# A nanobody against the protein component of ribonuclease P

The surface this nanobody covers is a stretch of β-sheet with a helix along one side and positively charged side chains around its rim. It belongs to the ribonuclease P protein component of an unclassified Verrucomicrobiota bacterium. All structures here are computed, and the effect of each swap is judged from a model's prediction, with nothing measured.

Target sequence: MIGDPGAVESRGSAARPDIGLPRARRLTRTSGFQEAYGQGRKFVGRYMVLFLRNGPDAALRLGVVTSRKVGGAVARNRARRRIREVFRHARPDLTGAEDVVLVARAARREPSLDELRADFLALADRAGLRSATP

Starting nanobody: QVQLVESGGGLVQPRGSLRLSCAASGFTFDDYVMSWYRQAPGKEREMVSTILFDGSFINYSDSVKGRFTISRDNAKNTVYLHMNSLKPEDTAVYYCNAENYDGNPWGQGTQVTVSS

Here is the predicted structure of the unmutated complex.
Amino acid sequence: MIGDPGAVESRGSAARPDIGLPRARRLTRTSGFQEAYGQGRKFVGRYMVLFLRNGPDAALRLGVVTSRKVGGAVARNRARRRIREVFRHARPDLTGAEDVVLVARAARREPSLDELRADFLALADRAGLRSATP
Amino acid sequence: QVQLVESGGGLVQPRGSLRLSCAASGFTFDDYVMSWYRQAPGKEREMVSTILFDGSFINYSDSVKGRFTISRDNAKNTVYLHMNSLKPEDTAVYYCNAENYDGNPWGQGTQVTVSS
């Protein structure tokens, strides 16, 4: 019963999704990003570009990149954090095992989290990451 | 309406060079991801290179990496593909593509032929 909160997820709670984004759910190696880009499966949204990466080690991991036009380090860190937040909450409802790379776009004004979420979900649908389940 | 017009194709000898251009009109060019694709006879269309909005992200297929260079001039609404060290296997119709959240227009293509 007693376990490290960071090592064991509770399973007794009703329908609580696992929204963690630990290192195992992150795509961090340069080769992984280059593989995603080279496979050519891209989907362009209003606020981000989604690339899929297939491979034997794919595990529905997230890599986040920001365009230099997003701004300085503070703005880029904020953009990455907001995209990770959107992905974390959506991840339990995603299907398949392909890794996802999201490239944050510069926007004329900062989108709300709801706008980012809607954009990501539309991209996920186009990419086949969500099943059309009745 | 978004329109894309490719130019610069032609016949070239092996190890020669060509520069393709794609002029875009009818949209805010800065908002589009620009790509070059190619299709050889009897083969599927394949990605050659992609350049994101501000030019800070660029990708090449393995078959052209190190030989081709993509660039964009947002003031002129134009994307370029500078092709060096051309090989017979680069022979194809080259297509310009623009993509954003709202659309995915294509050009009509320009023929590149690398003779042996």

Numbering runs sequentially along each chain, without an antibody numbering scheme. Swaps are always in the binder, and each candidate is made from and compared with the template, the best design so far.

At the start, the binder's CDR2 lays F53 against the target's V44, V49 and R105, and F57 against the target's Y37. In CDR3, E99 forms salt bridges with the target's K42 and R126.

## The sheet and its charged rim

Q: What does D54→E do in CDR2?

A: Predicted binding is essentially unchanged, so the template stays. Like aspartate, the longer glutamate hydrogen-bonds to the target's S67 and rests against K69, and it adds a hydrogen bond to the backbone of R68. The binder's F57 meanwhile trades the target's Y37 for T66 and S67. Either acid seems to suit this basic edge.

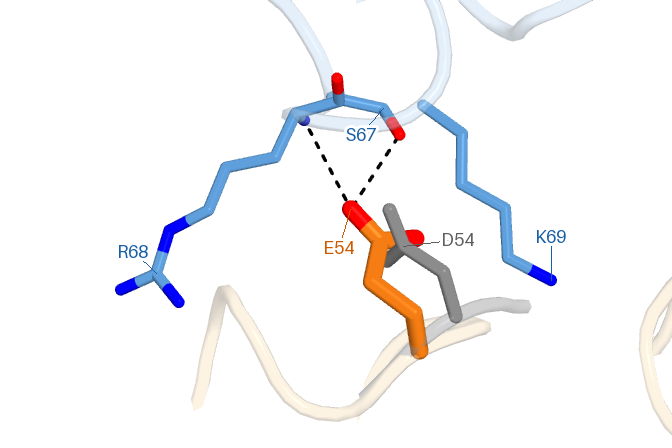
D54→E beside the target's S67, R68 and K69, with the old side chain gray, the new one orange and target residues blue. In every panel, a dashed line is a polar contact in that particular model; the text counts only contacts that most of the models share.

Q: How does D31→T + F53→T + F57→I fare, across CDR1 and CDR2?

A: It ranks far lower and is dropped. The model cannot place it reliably, so only the old contacts offer clues. D31 bonded to the target's R105 through its backbone, while the two phenylalanines covered V44, V49 and Y37. Threonine may be too small to replace the ring at 53, but no swap can be blamed alone.

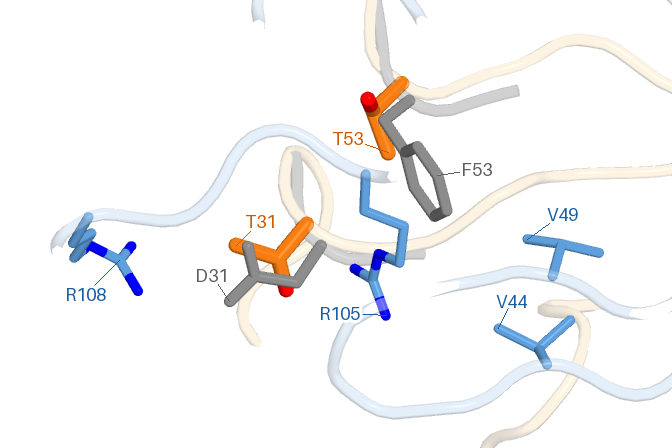
F53→T and D31→T, laid onto the template's pose near the target's V44, V49, R105 and R108.

Q: What follows from D54→N + E99→G + Y101→K, in CDR2 and CDR3?

A: Predicted binding is reduced, and the template stands. The pose is uncertain. Glycine cannot make E99's salt bridges to the target's K42 and R126, and lysine replaces a ring that lay on G45 and R46. Removing two acids and adding a base plausibly works against such a positive surface.

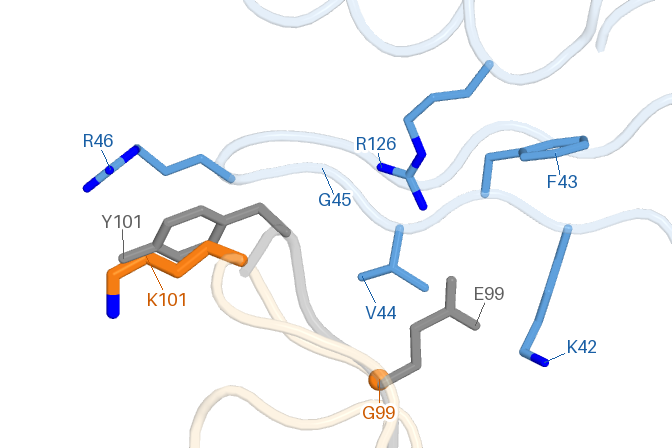
Y101→K and E99→G, overlaid on the template's pose by the target's K42, V44, G45, R46 and R126.

## The patch around the target's Y37

Q: What happens with V33→P + F57→I + Y101→N, one swap in each CDR?

A: This candidate is far less likely to bind, by the model, and is discarded without a dependable pose. V33 sat against the target's K42 and V44, and proline could distort the backbone there. Asparagine also offers G45 and R46 less surface than tyrosine did. The part played by isoleucine at 57 cannot be separated out.

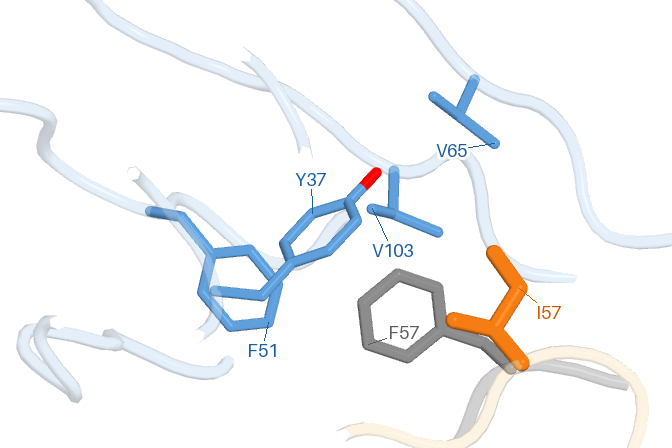
F57→I, laid onto the template's pose among the target's Y37, F51, V65 and V103.

Q: What does F57→L do by itself in CDR2?

A: It is predicted to boost binding greatly, and the candidate becomes the template. Leucine lies against the target's Y37 just as phenylalanine did, so the contacts do not explain the gain. A smaller, more flexible hydrophobic side chain may simply fit better than a rigid ring.

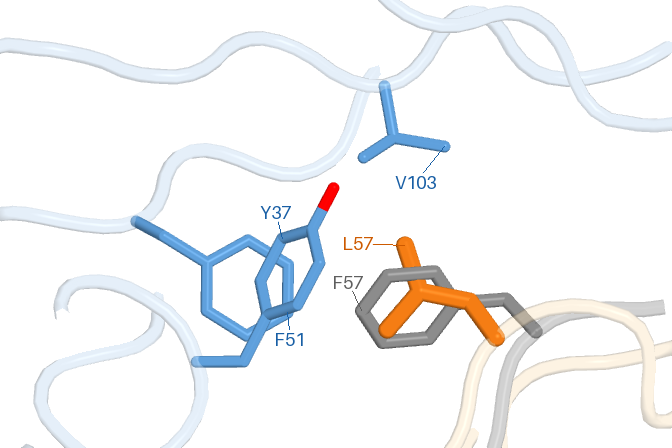
F57→L with the target's Y37, F51 and V103.

Q: How does T50→L + L57→V compare, both in CDR2?

A: Predicted binding is improved, and both swaps are carried forward. V57 keeps the target's Y37 and also reaches V103. Position 50 gives up K42 and only grazes Y37 and F51. The binder's N59 and the backbone of its I58 gain hydrogen bonds to the target's Q34, although V33 loses V44 and E99 loses its bridge to R126. The pair may let CDR2 settle closer to the helix.

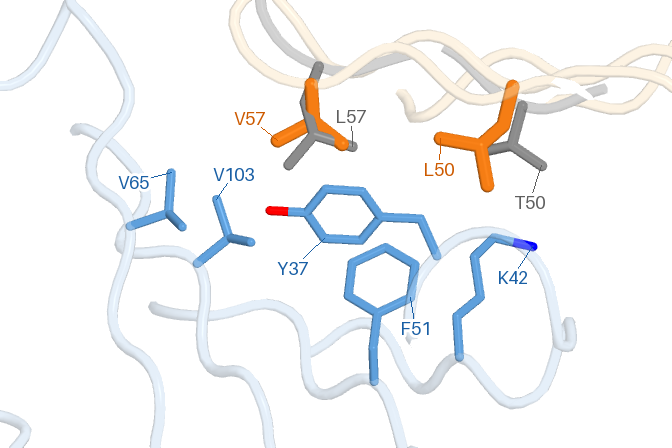
L57→V and T50→L near the target's Y37, K42, F51, V65 and V103.

Q: What is the effect of L52→T + N59→K + N97→Y, in CDR2 and CDR3?

A: The combination is predicted to be strongly deleterious and is set aside, with no trustworthy pose. L52 covered the target's F51 and V103, a hydrophobic spot that polar threonine may suit poorly. N59 hydrogen-bonded to Q34 and the backbone of G38, which a long, charged lysine may fail to do. N97 only brushed K42, and tyrosine adds considerable bulk there.

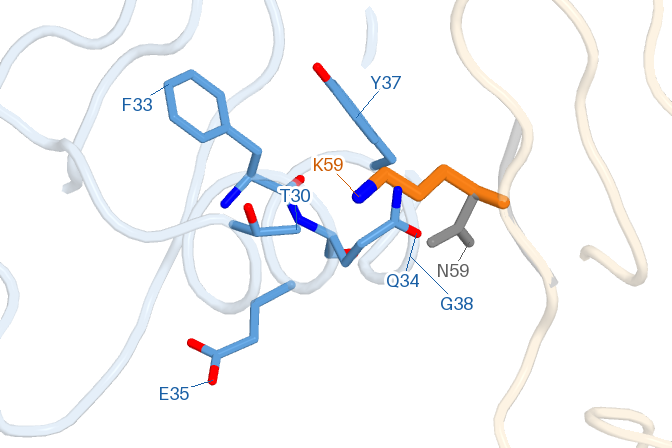
N59→K, overlaid on the template's pose beside the target's Q34, Y37 and G38.

## The side facing the target's V49 and R105

Q: What does F53→Y do alone in CDR2?

A: The candidate ranks lower, so the template keeps phenylalanine. Tyrosine still lies on the target's V49 and R105 and adds a hydrogen bond to R105. The binder gains salt bridges from D31 to R105 and from E99 to R126, but loses hydrogen bonds from D54 to R68, I58 to Q34 and N100 to R105. Accommodating the hydroxyl may shift the loops at a net cost.

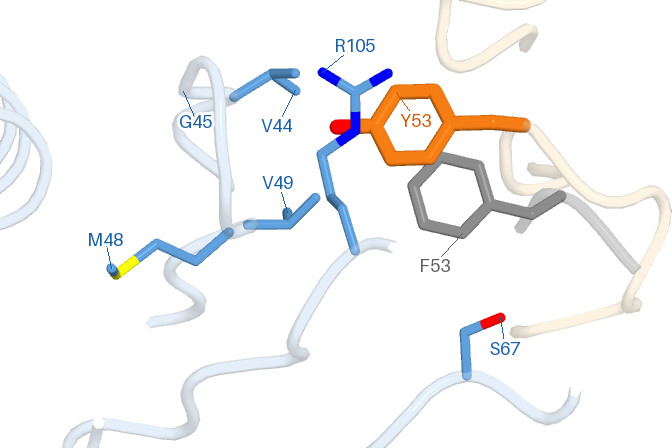
F53→Y with the target's V44, V49, S67 and R105.

Q: What about L52→V + F53→Y + Y101→K, in CDR2 and CDR3?

A: This candidate is more likely to bind, by the model, and becomes the template. V52 retains the target's F51 and V103, while Y53 now spreads over V49, V103, A104 and R105. K101 stays on G45 and R46 despite the like charge of R46. The binder's S56 gains contact with S67, though D30 loses a salt bridge to K69.

Since F53→Y alone ranked lower, context evidently matters. The smaller residue at 52 may make room for tyrosine, but the lysine could contribute too.

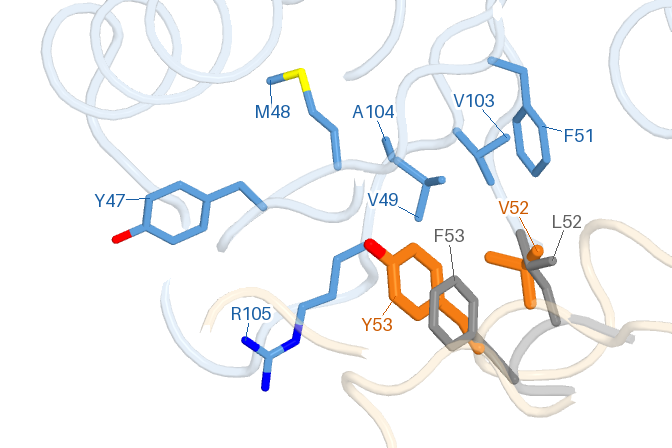
F53→Y and L52→V against the target's V49, F51, V103, A104 and R105.

Q: How does N100→G fare in CDR3?

A: It is predicted to be neutral and is not adopted. Asparagine and glycine both only skim the target's V44. Small shifts elsewhere, such as the binder's E99 settling on K42 and Y53 leaving A104, appear to cancel. This side chain seems to contribute little.

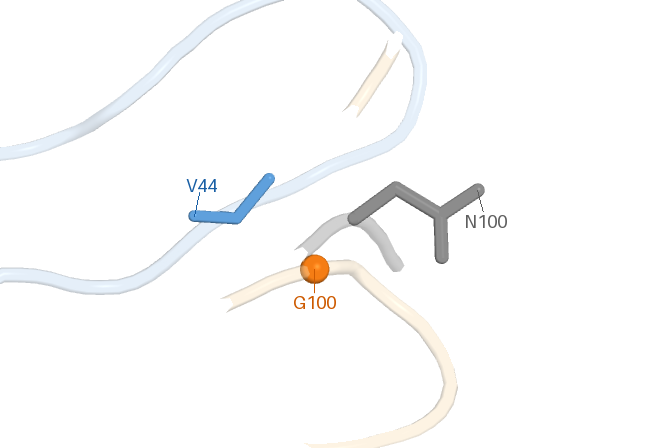
N100→G next to the target's V44.

Q: What comes of D31→E + Y53→M + N59→M, in CDR1 and CDR2?

A: Predicted binding is sharply reduced, and the template is retained. M53 touches the target's V44, V49 and R105 but misses V103 and A104. M59 lies on Y37 and G38 without asparagine's hydrogen bond to Q34, and E31 hardly reaches R105. The binder's K101 also leaves G45 and R46. Losing the flat ring at 53 is a plausible cause, though it is not isolated.

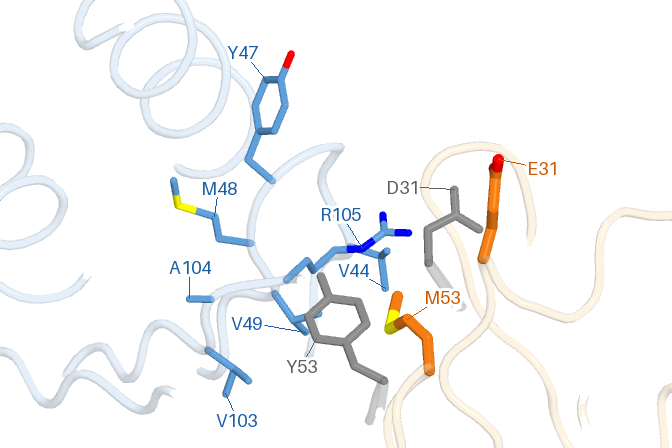
Y53→M and D31→E near the target's V44, V49, V103, A104 and R105.

## The edges of the interface

Q: What does D30→S + N59→D do, in CDR1 and CDR2?

A: It ranks far lower and is dropped, and its placement is uncertain. D30 had only slight contact with the target's R105, whereas N59 hydrogen-bonded to Q34 and rested on Y37. Aspartate has a similar shape but cannot donate a hydrogen bond, and its charge may be costly against the helix. Losing the acid at 30 could also matter.

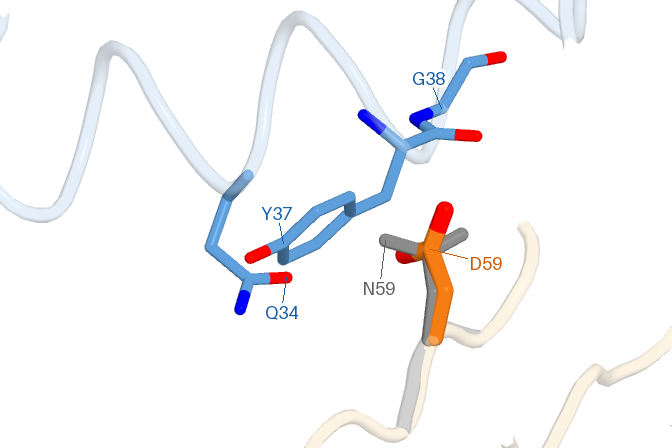
N59→D, laid onto the template's pose by the target's Q34, Y37 and G38.

Q: How does D31→N + S56→G + E99→F compare, with a swap in each CDR?

A: These swaps are predicted to diminish binding severely and are not kept. No reliable pose emerges. Phenylalanine cannot form E99's salt bridge with the target's K42, asparagine removes a negative charge beside R105, and glycine deletes the side chain that met S67. As before, stripping acids may weaken attraction to the basic rim.

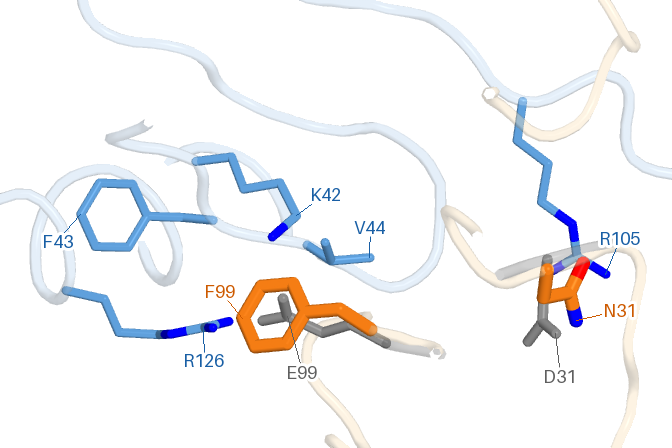
E99→F and D31→N, overlaid on the template's pose near the target's K42, V44, R105 and R126.

Q: What is the effect of K101→V in CDR3?

A: Predicted binding is greatly reduced, so lysine stays. Valine removes the like charge beside the target's R46, yet the model no longer finds a convincing pose. Both tyrosine and lysine could reach G45 and R46. A short, branched side chain may fall short of them or alter the loop's shape.

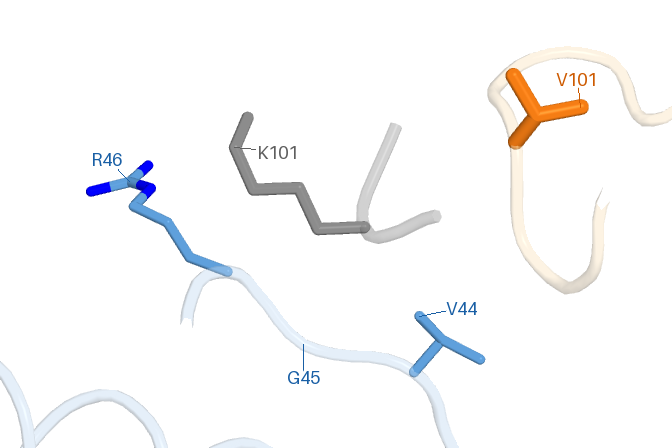
K101→V, laid onto the template's pose beside the target's V44, G45 and R46.

## The target's S67 loop and Q34 helix

Q: What happens with S56→V + N59→Y + N100→G, in CDR2 and CDR3?

A: The set is predicted to be beneficial and gives a new template. V56 keeps the target's S67 and adds hydrophobic contact with V103. Y59 gives up the hydrogen bond to Q34 but lies across Q34, Y37 and G38, where glycine leaves room for a ring. G100 remains marginal and was neutral alone, so the CDR2 swaps are the likelier source of the gain.

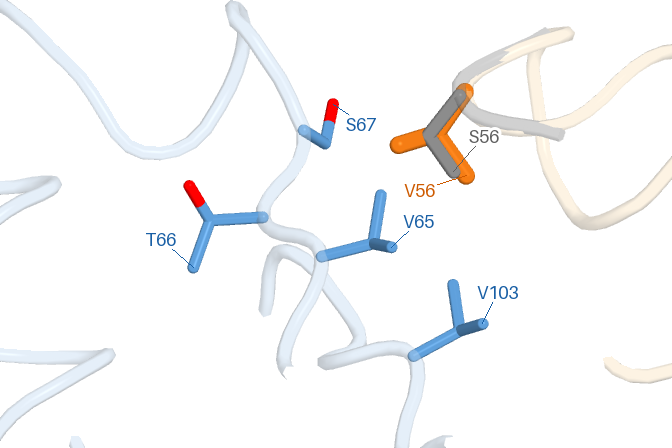
S56→V with the target's V65, T66, S67 and V103.

Q: How does D31→E + Y59→F fare, in CDR1 and CDR2?

A: It ranks about level with the template, which stays. E31 preserves the salt bridge that D31 makes with the target's R105 in this template, and F59 covers the same Q34, Y37 and G38. This suggests that the ring at 59 matters more than its hydroxyl, and that either acid serves at 31.

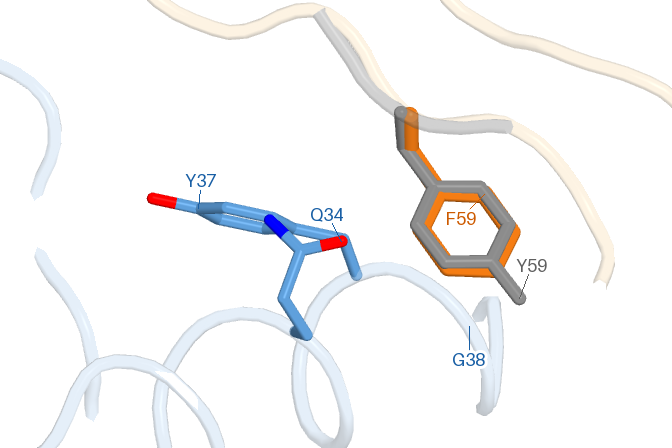
Y59→F against the target's Q34, Y37 and G38.

## What this target wants from a binder

The best design carries T50→L + L52→V + F53→Y + S56→V + F57→V + N59→Y + N100→G + Y101→K. It ranks far higher than the start, and the model is confident of its interface.

Final nanobody: QVQLVESGGGLVQPRGSLRLSCAASGFTFDDYVMSWYRQAPGKEREMVSLIVYDGVVIYYSDSVKGRFTISRDNAKNTVYLHMNSLKPEDTAVYYCNAEGKDGNPWGQGTQVTVSS

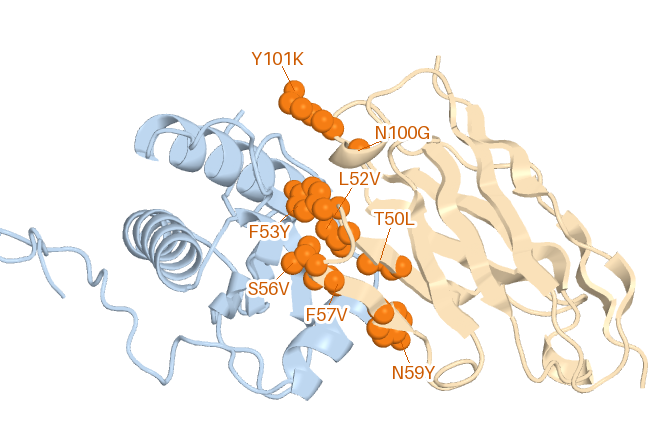
The whole final complex, with the target pale blue, the binder pale orange and side chains that differ from the start as orange spheres.

The predictions favor an interface carried mainly by CDR2, with compact aliphatic residues at binder positions 50, 52, 56 and 57 over the target's Y37, F51 and V103. The clearest single gain comes from replacing phenylalanine with leucine at 57. Aromatic rings flank this patch: one at 53 against the target's V49 and R105, and tyrosine or phenylalanine at 59 along the helix. Tyrosine at 53 is favored only in company with other swaps.

Around the rim, the predictions favor keeping the binder's V33 and E99 by the target's K42 and V44. Either acid serves at 31, facing R105, and at 54, facing K69. Position 100 accepts glycine, while 101 appears to need a long side chain.

The predictions argue against valine at 101 and, less certainly because the swaps came in groups, against removing the rim acids, putting a charge at 59, placing proline at 33 or giving up the ring at 53.